Engineer: The target is an SCP2 domain-containing protein from Paracoccaceae: MSAILEHAVARLSQKIAKFDGVIKFSIIDEGEILLDQKGVRIEGGPSQATLTASADVFEKILLSELNAMTAYMSGKLQINGDMSVVMRLARALSA

The starting antibody Fv, numbered sequentially along each chain, is: VH: QVQLQQPGAELVKPGASVKLSCKASGYTFTSYWMHWVKQRPGRGLEWIGRIFPKNGNTAYNEKFKSKATLQVDKPSSTAYMQLSSLTSEDSAVYYCARPYDSDYYGLAYWGQGTTLTVSS VL: QAVVTQESALTTSPGETVTLTCRSSTGAVGDGQLPNWVQEKPDHLFTGLIGGTSNRLPGVPARFSGSLIGDKAALTITGGQTEDEAIYFCALATWTDTVFGGGTKLTVL

The two are predicted to dock like this:
């Protein structure tokens, strides 16, 4: 079990407990995390949107050391799927 | 030493299609978005869209979704923009541009532009 | 889609400080609308100046700075020089698009 994935779940859970949608976080070379109405967990599967980045990039975003939109616009964060769901997530995380 | 090379000019007939090129050098082509921007005299700049060469992901200005198609050729490090059903409104200078590689976003590197003339 | 508004023209003199502004029709410039600034010199010579709110891109002279002033993005040229005569574009990026302002023609006399 990846210590990186466990730390990511813990950090993300502190920011958001549940989400009205299905978001998958794909951490390059580590694995996948799912966020939905059941919460945050290490899990793969279908999603409305998938966010892909390195562990370092996700960590910097969660620590507010890197702006998520800046990471996306620079190409460090890749997004596939429903952008409206991603924009709702961004609003939920900034509140 | 980032360079984005574009042909200087293209002349095409109304109703035709054209494929504009942007050859990248001096960096890892697949690791950065390539943006396309339109400039008409007195009308400023219009963002057309962007493509990520590694995976082909695109985003388009809604105004250009039915006009422009972005593509890449990874082996030649070349980005392409196809413009369809050309009219005089498509006569403009078209630029490719690449963002800076850092913790912040800005369109740091620009091609010199291709002047597209749709025949009068 | 947002309308991005800039002053159409400004005049300054060598050594003077001038500030250009960039306003969005849809709300304050900030986390939801990521600014950047680009300079156009004659013969379609485009150069990136500022990335995001305040980050000077490599090779850009220290006299150029970016900031937020109220709801607007701002580009300040401190101690302007004659070679700063150019057109300056603000672009605001969101998750789904990018919109350029109309550009500010800066004249240095």
């Amino acid at each position: 079990m990846s210590a990186i994935l466990e730390h990511a779940v813990a950090r993300l859970s502190q920011k958001i407990a549940k989400f009205d949608g299905v978001i998958k976080f794909s951490i390059i070379d580590e694995g996948e995390i799912l966020l939905d109405q059941k919460g945050v967990r290490i899990e793969g599967g279908p999603s409305q949107a998938t966010l892909t980045a390195s562990a370092d990039v996700f960590e910097k975003i969660l620590l507010s050391e890197l702006n998520a939109m800046t990471a996306y616009m620079s190409g460090k964060l890749q997004i596939n799927g429903d952008m409206s769901v991603v924009m709702r997530l961004a609003r939920a995380l900034s509140a | 030493q980032v360079q984005l090379q574009q042909p200087g000019a293209e002349l095409v007939k109304p109703g035709a299609s054209v494929k504009l090129s942007c050859k990248a050098s001096g960096y890892t082509f697949t690791s950065y978005w390539m943006h396309w921007v339109k400039q008409r005299p007195g009308r400023g700049l219009e963002w057309i869209g962007r493509i990520f060469p590694k995976n082909g992901n695109t985003a388009y200005n809604e105004k250009f979704k039915s006009k422009a198609t972005l593509q890449v050729d990874k082996p030649s490090s070349t980005a392409y923009m196809q413009l369809s059903s050309l009219t005089s409104e498509d006569s403009a200078v078209y630029y490719c541009a690449r963002p800076y590689d850092s913790d912040y976003y800005g369109l740091a590197y620009w091609g010199q532009g291709t002047t597209l003339t749709v025949s009068s | 889609q947002a309308v991005v508004t800039q002053e159409s023209a400004l005049t300054t003199s060598p050594g003077e400080t001038v500030t250009l502004t960039c306003r969005s029709s849809t709300g304050a410039v900030g986390d939801g609308q990521l600014p950047n600034w680009v300079q156009e010199k004659p013969d379609h010579l485009f150069t990136g100046l500022i990335g995001g709110t305040s980050n000077r891109l490599p090779g850009v002279p220290a006299r150029f700075s970016g900031s937020l002033i109220g709801d607007k993005a701002a580009l300040t040229i401190t101690g302007g020089q004659t070679e700063d005569e150019a057109i300056y574009f603000c672009a605001l990026a969101t998750w789904t698009d990018t919109v350029f302002g109309g550009g500010t023609k800066l004249t240095v006399l």

How does it sit?

Analyst: All structures and binding outcomes here are computed, not measured. Binder residues carry VH or VL; unlabelled ones are the target's. VL Trp95 nestles among Ala68, Met69, Tyr72, Ile79, Met83 and Met87, a mostly helical patch. VH Trp33 and VH Arg50 hydrogen-bond to Tyr72, VH Tyr105 rests on Met73, and CDR-H2 reaches the strand bearing Gln78 and Asn80.

Engineer: Tighter or looser after VL p.Thr94Ala, p.Trp95Leu and p.Thr96Leu in CDR-L3?

Analyst: Far looser, as predicted. VL Trp95 makes extensive contacts while the flanking threonines only graze the target. The variant has no reliable pose, and the three effects cannot be separated here.

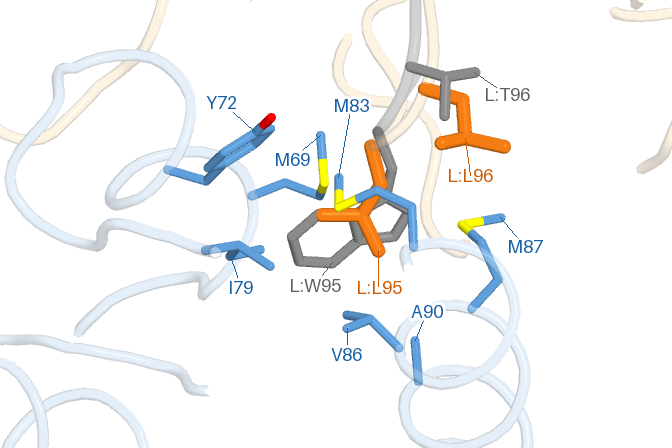
VL p.Trp95Leu and p.Thr96Leu near Met69, Tyr72 and Met83, with old side chains gray, new ones orange and target residues blue. Here and below, any dashes link polar atoms that lie close in one sampled model; the text goes by what most predictions agree on, which may be fewer bonds.

Engineer: Does VH p.Asp103Asn in CDR-H3 make the binder stick better?

Analyst: No, predicted binding stays roughly level. The neutral amide keeps the Leu66 contact but loses the Lys76 salt bridge, suggesting that bridge contributes little.

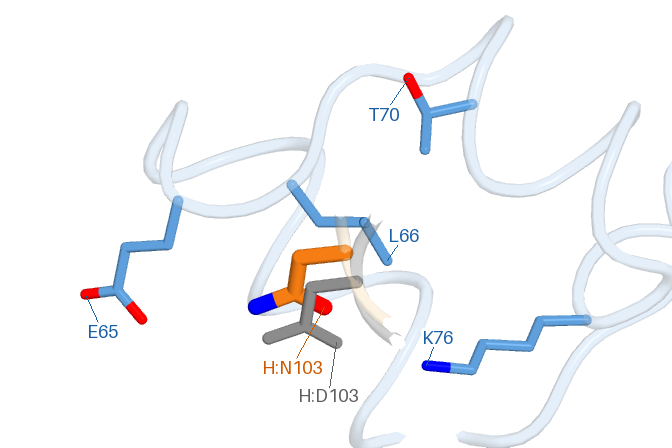
VH p.Asp103Asn with Leu66 and Lys76.

Engineer: Assess whether VL p.Trp95Lys damages binding.

Analyst: It does; modelled binding suffers badly, and no dependable pose emerges. A flexible, charged side chain probably suits the tryptophan's greasy, methionine-rich pocket poorly.

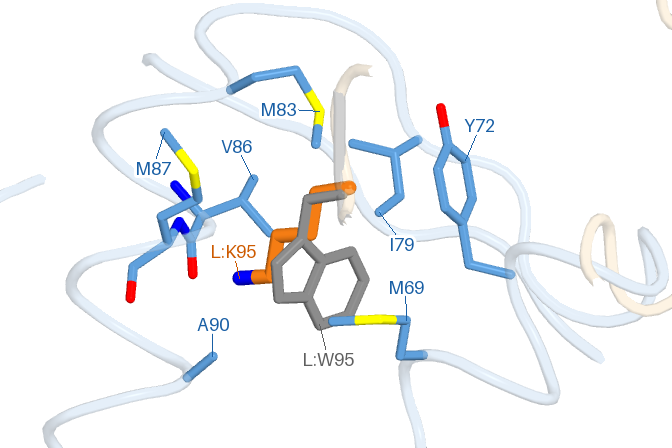
VL p.Trp95Lys overlaid on the earlier pose, among Met69, Tyr72, Ile79 and Met87.

Engineer: Is VL p.Thr94Val a gain or a loss?

Analyst: A large predicted loss. The threonine only brushes Met69 and Met73, yet similarly sized valine leaves the pose uncertain. Contacts don't explain this; perhaps the hydroxyl supports the loop's shape.

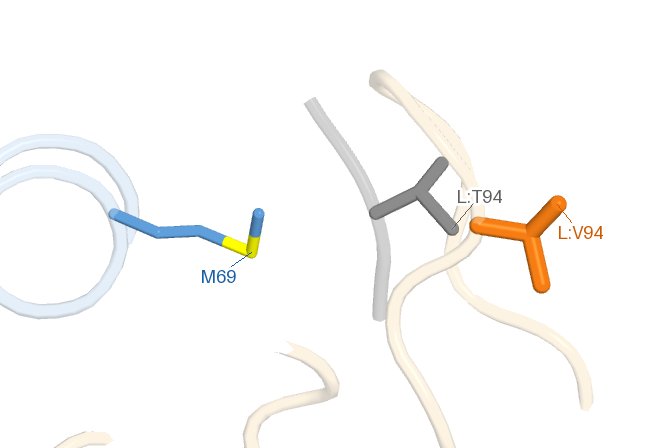
VL p.Thr94Val overlaid on the earlier pose, beside Met69.

Engineer: Would VL p.Trp95Ile count as affinity-maturing?

Analyst: No, it sharply erodes predicted affinity, leaving no trustworthy pose. Hydrophobicity alone seems insufficient: the pocket apparently needs tryptophan's broad ring.

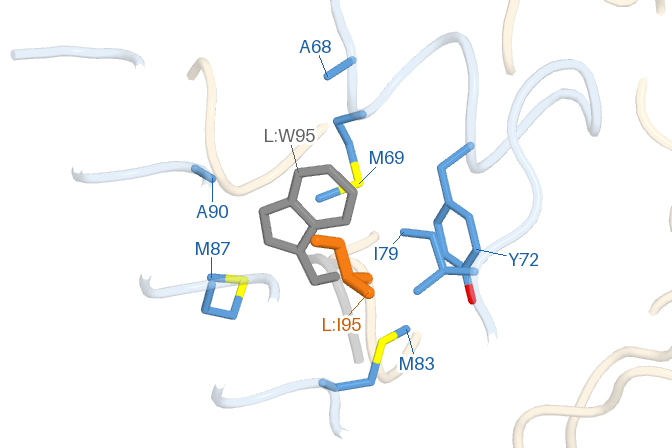
VL p.Trp95Ile among Ala68, Tyr72, Ile79 and Met83.

Engineer: Tighter or looser after VH p.Pro99Val in CDR-H3?

Analyst: Tighter, by prediction. Proline skims Met73, whereas valine settles against Ser74. That packing, or a less constrained backbone, may explain the gain. This becomes the working design.

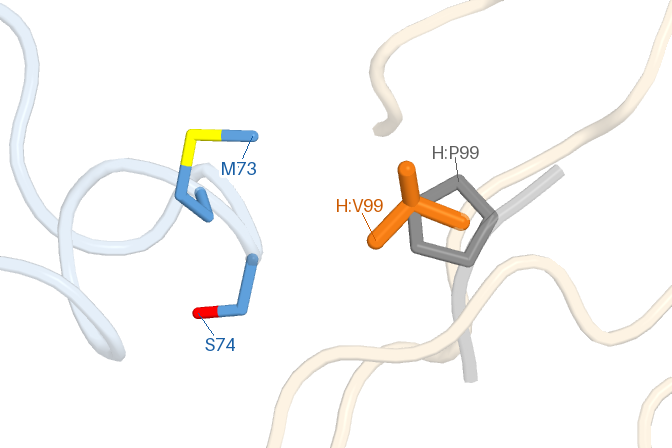
VH p.Pro99Val beside Met73 and Ser74.

Engineer: Does adding VH p.Phe52Leu in CDR-H2 improve its grip?

Analyst: No, computed binding is much worse. Phenylalanine lies against Gln78, which leucine hardly reaches, so the flat ring probably covers the strand better. A new backbone hydrogen bond from VH Ser102 to Ser74 doesn't compensate.

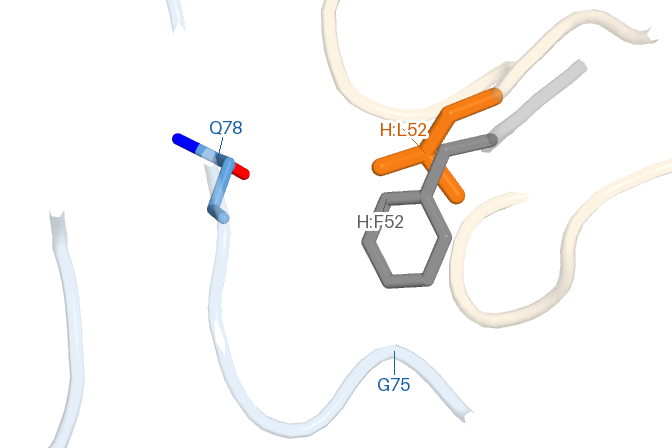
VH p.Phe52Leu with Gly75 and Gln78.

Engineer: Does VH p.Ser31Asp in CDR-H1 damage binding?

Analyst: It doesn't; predicted binding is stable. Neither side chain makes a lasting target contact, and the working design keeps serine.

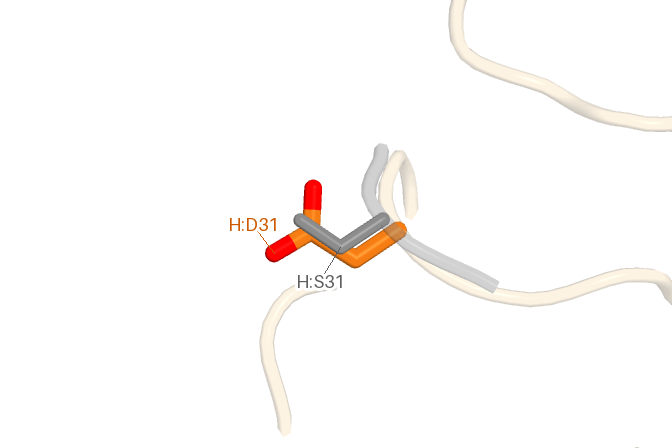
VH p.Ser31Asp, with no target residue close enough to draw.

Engineer: Gain or loss for VH p.Phe52Leu combined with p.Tyr104Leu and p.Tyr105Phe in CDR-H3?

Analyst: A heavy loss in the model. Contacts change too little to explain it: VH Leu52 meets Gln78 this time, VH Leu104 still grazes Thr70 and Ser74, and VH Phe105 retains Met73. Since VH p.Phe52Leu is harmful alone, the tyrosine mutations cannot be judged.

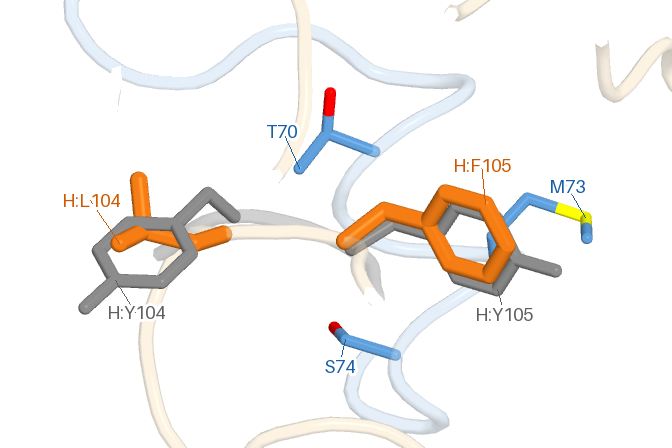
VH p.Tyr104Leu and p.Tyr105Phe near Thr70, Met73 and Ser74.

Engineer: Would VL p.Thr94Leu mature affinity?

Analyst: No, expected affinity falls steeply. Even the faint Met69 and Met73 contacts disappear. Like valine, leucine lacks a hydroxyl, which fits a structural role for threonine.

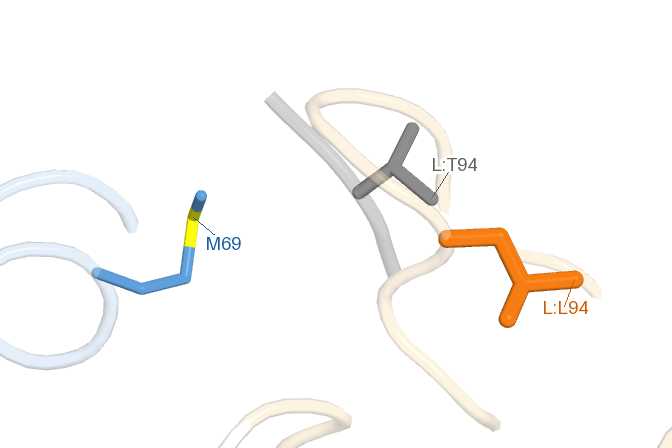
VL p.Thr94Leu beside Met69.

Engineer: Tighter or looser after VH p.Ser31Asp, p.Lys54Glu and p.Ser102Gly, one in each heavy-chain CDR?

Analyst: Predicted tighter, so all three join the working design. VH positions 31 and 54 make no steady contact before or after. Where serine brushes Ser74 and Lys76, VH Gly102 forms a backbone hydrogen bond to Lys76, and VH Asp103 switches its salt bridge from Lys76 to Lys60. Glycine's flexibility or added negative charge may suit these lysines, but no single mutation earns the credit.

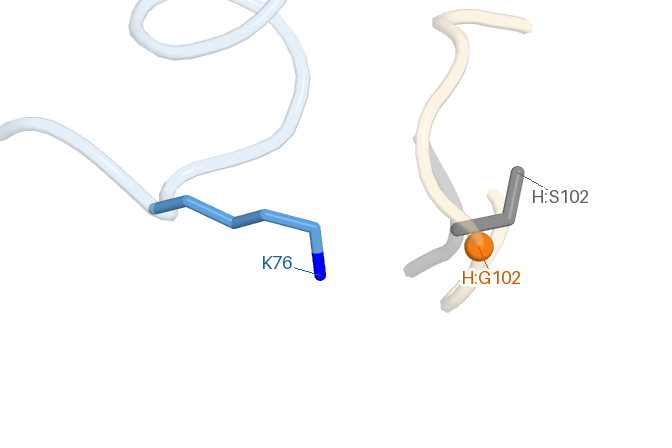
VH p.Ser102Gly beside Lys76.

Engineer: Does VL p.Asn55Tyr in CDR-L2 make it stick better?

Analyst: No, modelled binding hardly moves, so it isn't kept. Neither residue engages the target, although VH Asp103 regains contact with Leu66 and its Lys76 bridge.

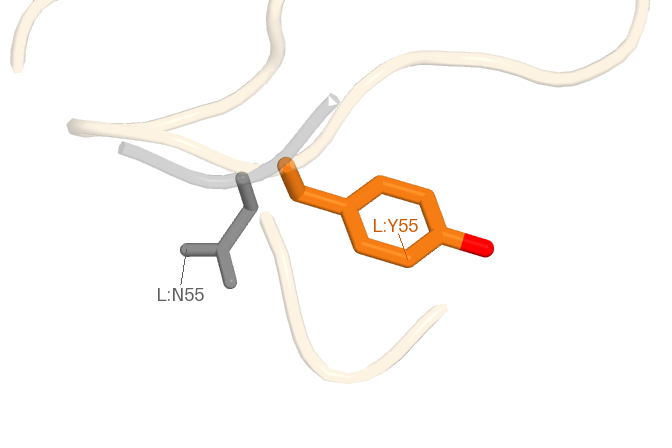
VL p.Asn55Tyr, with no target residue within drawing distance.

Engineer: Assess whether VH p.Tyr100Val in CDR-H3 damages binding.

Analyst: It doesn't; predicted binding improves, and the mutation is carried forward. Tyrosine skims Ser74 and valine has no steady contact, so the benefit looks indirect, perhaps from the loop resettling. VH Asp101 gains a salt bridge to Lys76, VH Asp103 meets Leu66, and VH Asn57 hydrogen-bonds to Ile79's backbone, while VH Val99 loses its Ser74 packing.

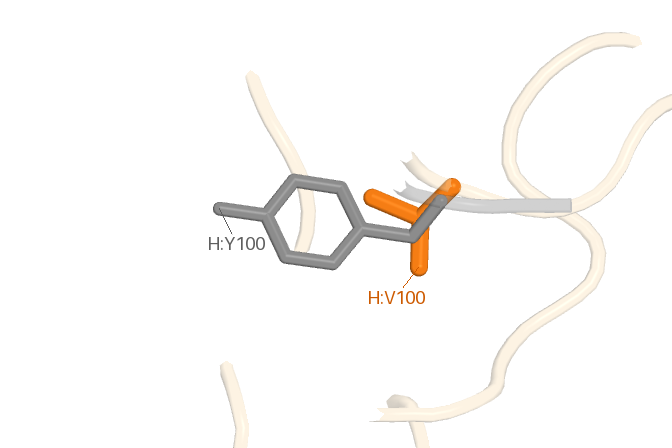
VH p.Tyr100Val, with no target residue near enough to show.

Engineer: Is VH p.Tyr105Arg a gain or a loss?

Analyst: A large computed loss. Arginine gives up the ring's contact with Met73, a nonpolar partner that probably disfavors charge. VH Tyr104 picks up Thr70 and Met73, but VL Leu34 loses Met73, and VH Asp103 loses Lys60 and Leu66.

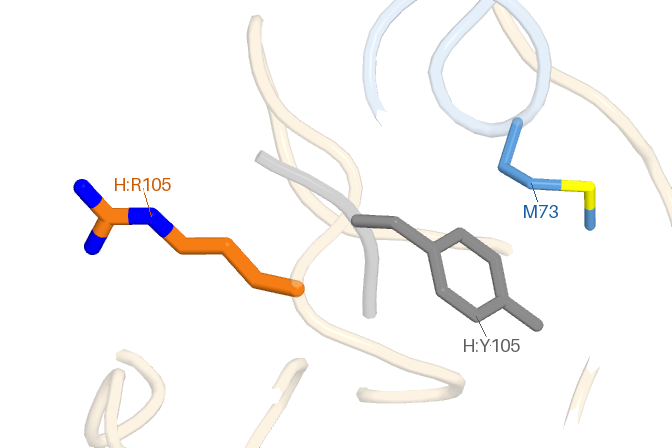
VH p.Tyr105Arg beside Met73.

Engineer: Would VH p.Arg50Glu and p.Asn55Ala in CDR-H2, plus VL p.Leu34His in CDR-L1, mature affinity?

Analyst: No, predicted affinity drops sharply. VH Glu50 loses arginine's Tyr72 hydrogen bond and Met73 packing, VH Ala55 loses the Gln78 hydrogen bond, and VL His34 keeps Met69 and Met73 but not Thr70. VH Asn57 also releases Ile79 and Asn80, and the Lys76 bridge passes from VH Asp101 to VH Asp103. The broken hydrogen-bond network is a plausible cause, though no mutation is isolated.

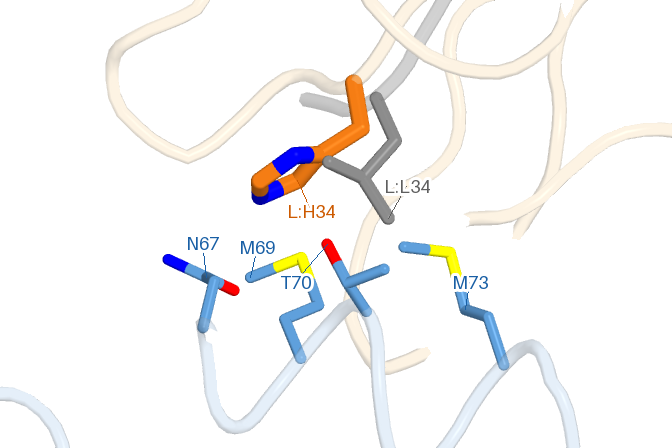
VL p.Leu34His near Met69, Thr70 and Met73.

Engineer: Tighter or looser after VH p.Gly102Arg with VL p.Thr94Tyr and p.Thr96Arg?

Analyst: Much looser in the prediction, with no credible pose. Beforehand, VH Gly102 and VL Thr94 touch the target only lightly, and VL Thr96 rests on Met83. Three bulky replacements may crowd the interface or distort the loops.

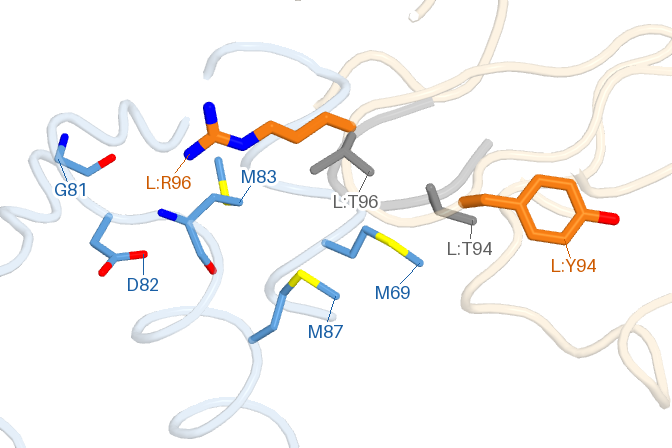
VL p.Thr94Tyr and p.Thr96Arg overlaid on the earlier pose, near Met69, Asp82 and Met83.

Engineer: Which design comes out best?

Analyst: The one carrying VH p.Ser31Asp, p.Lys54Glu, p.Pro99Val, p.Tyr100Val and p.Ser102Gly, with a confidently modelled interface and far better predicted binding than the start: VH: QVQLQQPGAELVKPGASVKLSCKASGYTFTDYWMHWVKQRPGRGLEWIGRIFPENGNTAYNEKFKSKATLQVDKPSSTAYMQLSSLTSEDSAVYYCARVVDGDYYGLAYWGQGTTLTVSS VL: QAVVTQESALTTSPGETVTLTCRSSTGAVGDGQLPNWVQEKPDHLFTGLIGGTSNRLPGVPARFSGSLIGDKAALTITGGQTEDEAIYFCALATWTDTVFGGGTKLTVL

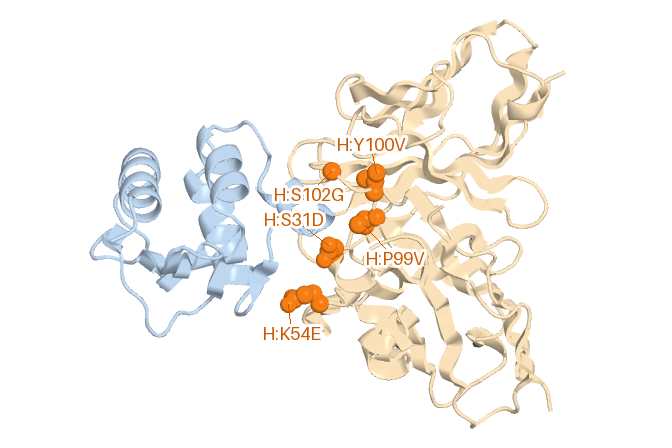
The final complex, target pale blue and binder pale orange, with side chains that differ from the start as orange spheres.

Engineer: What does this target want from a binder?

Analyst: The predictions favor tryptophan at VL 95 in the hydrophobic pocket, threonine beside it at VL 94, and aromatic rings at VH 52 against Gly75 and Gln78 and at VH 105 against Met73. The best design also keeps VH Trp33 and VH Arg50 on Tyr72, VH Asn55 and VH Asn57 bonding to the strand, and VL Leu34 on the helix, though none is tested singly.

The predicted gains all involve CDR-H3: valines at VH 99 and 100, and glycine at VH 102 alongside two acidic mutations in neighboring loops. That leaves VH Asp101 and VH Asp103 paired with Lys76 and Lys60. The predictions argue against trading the key rings for aliphatic or charged side chains, and against assuming that a lightly contacting residue like VL Thr94 is free to change.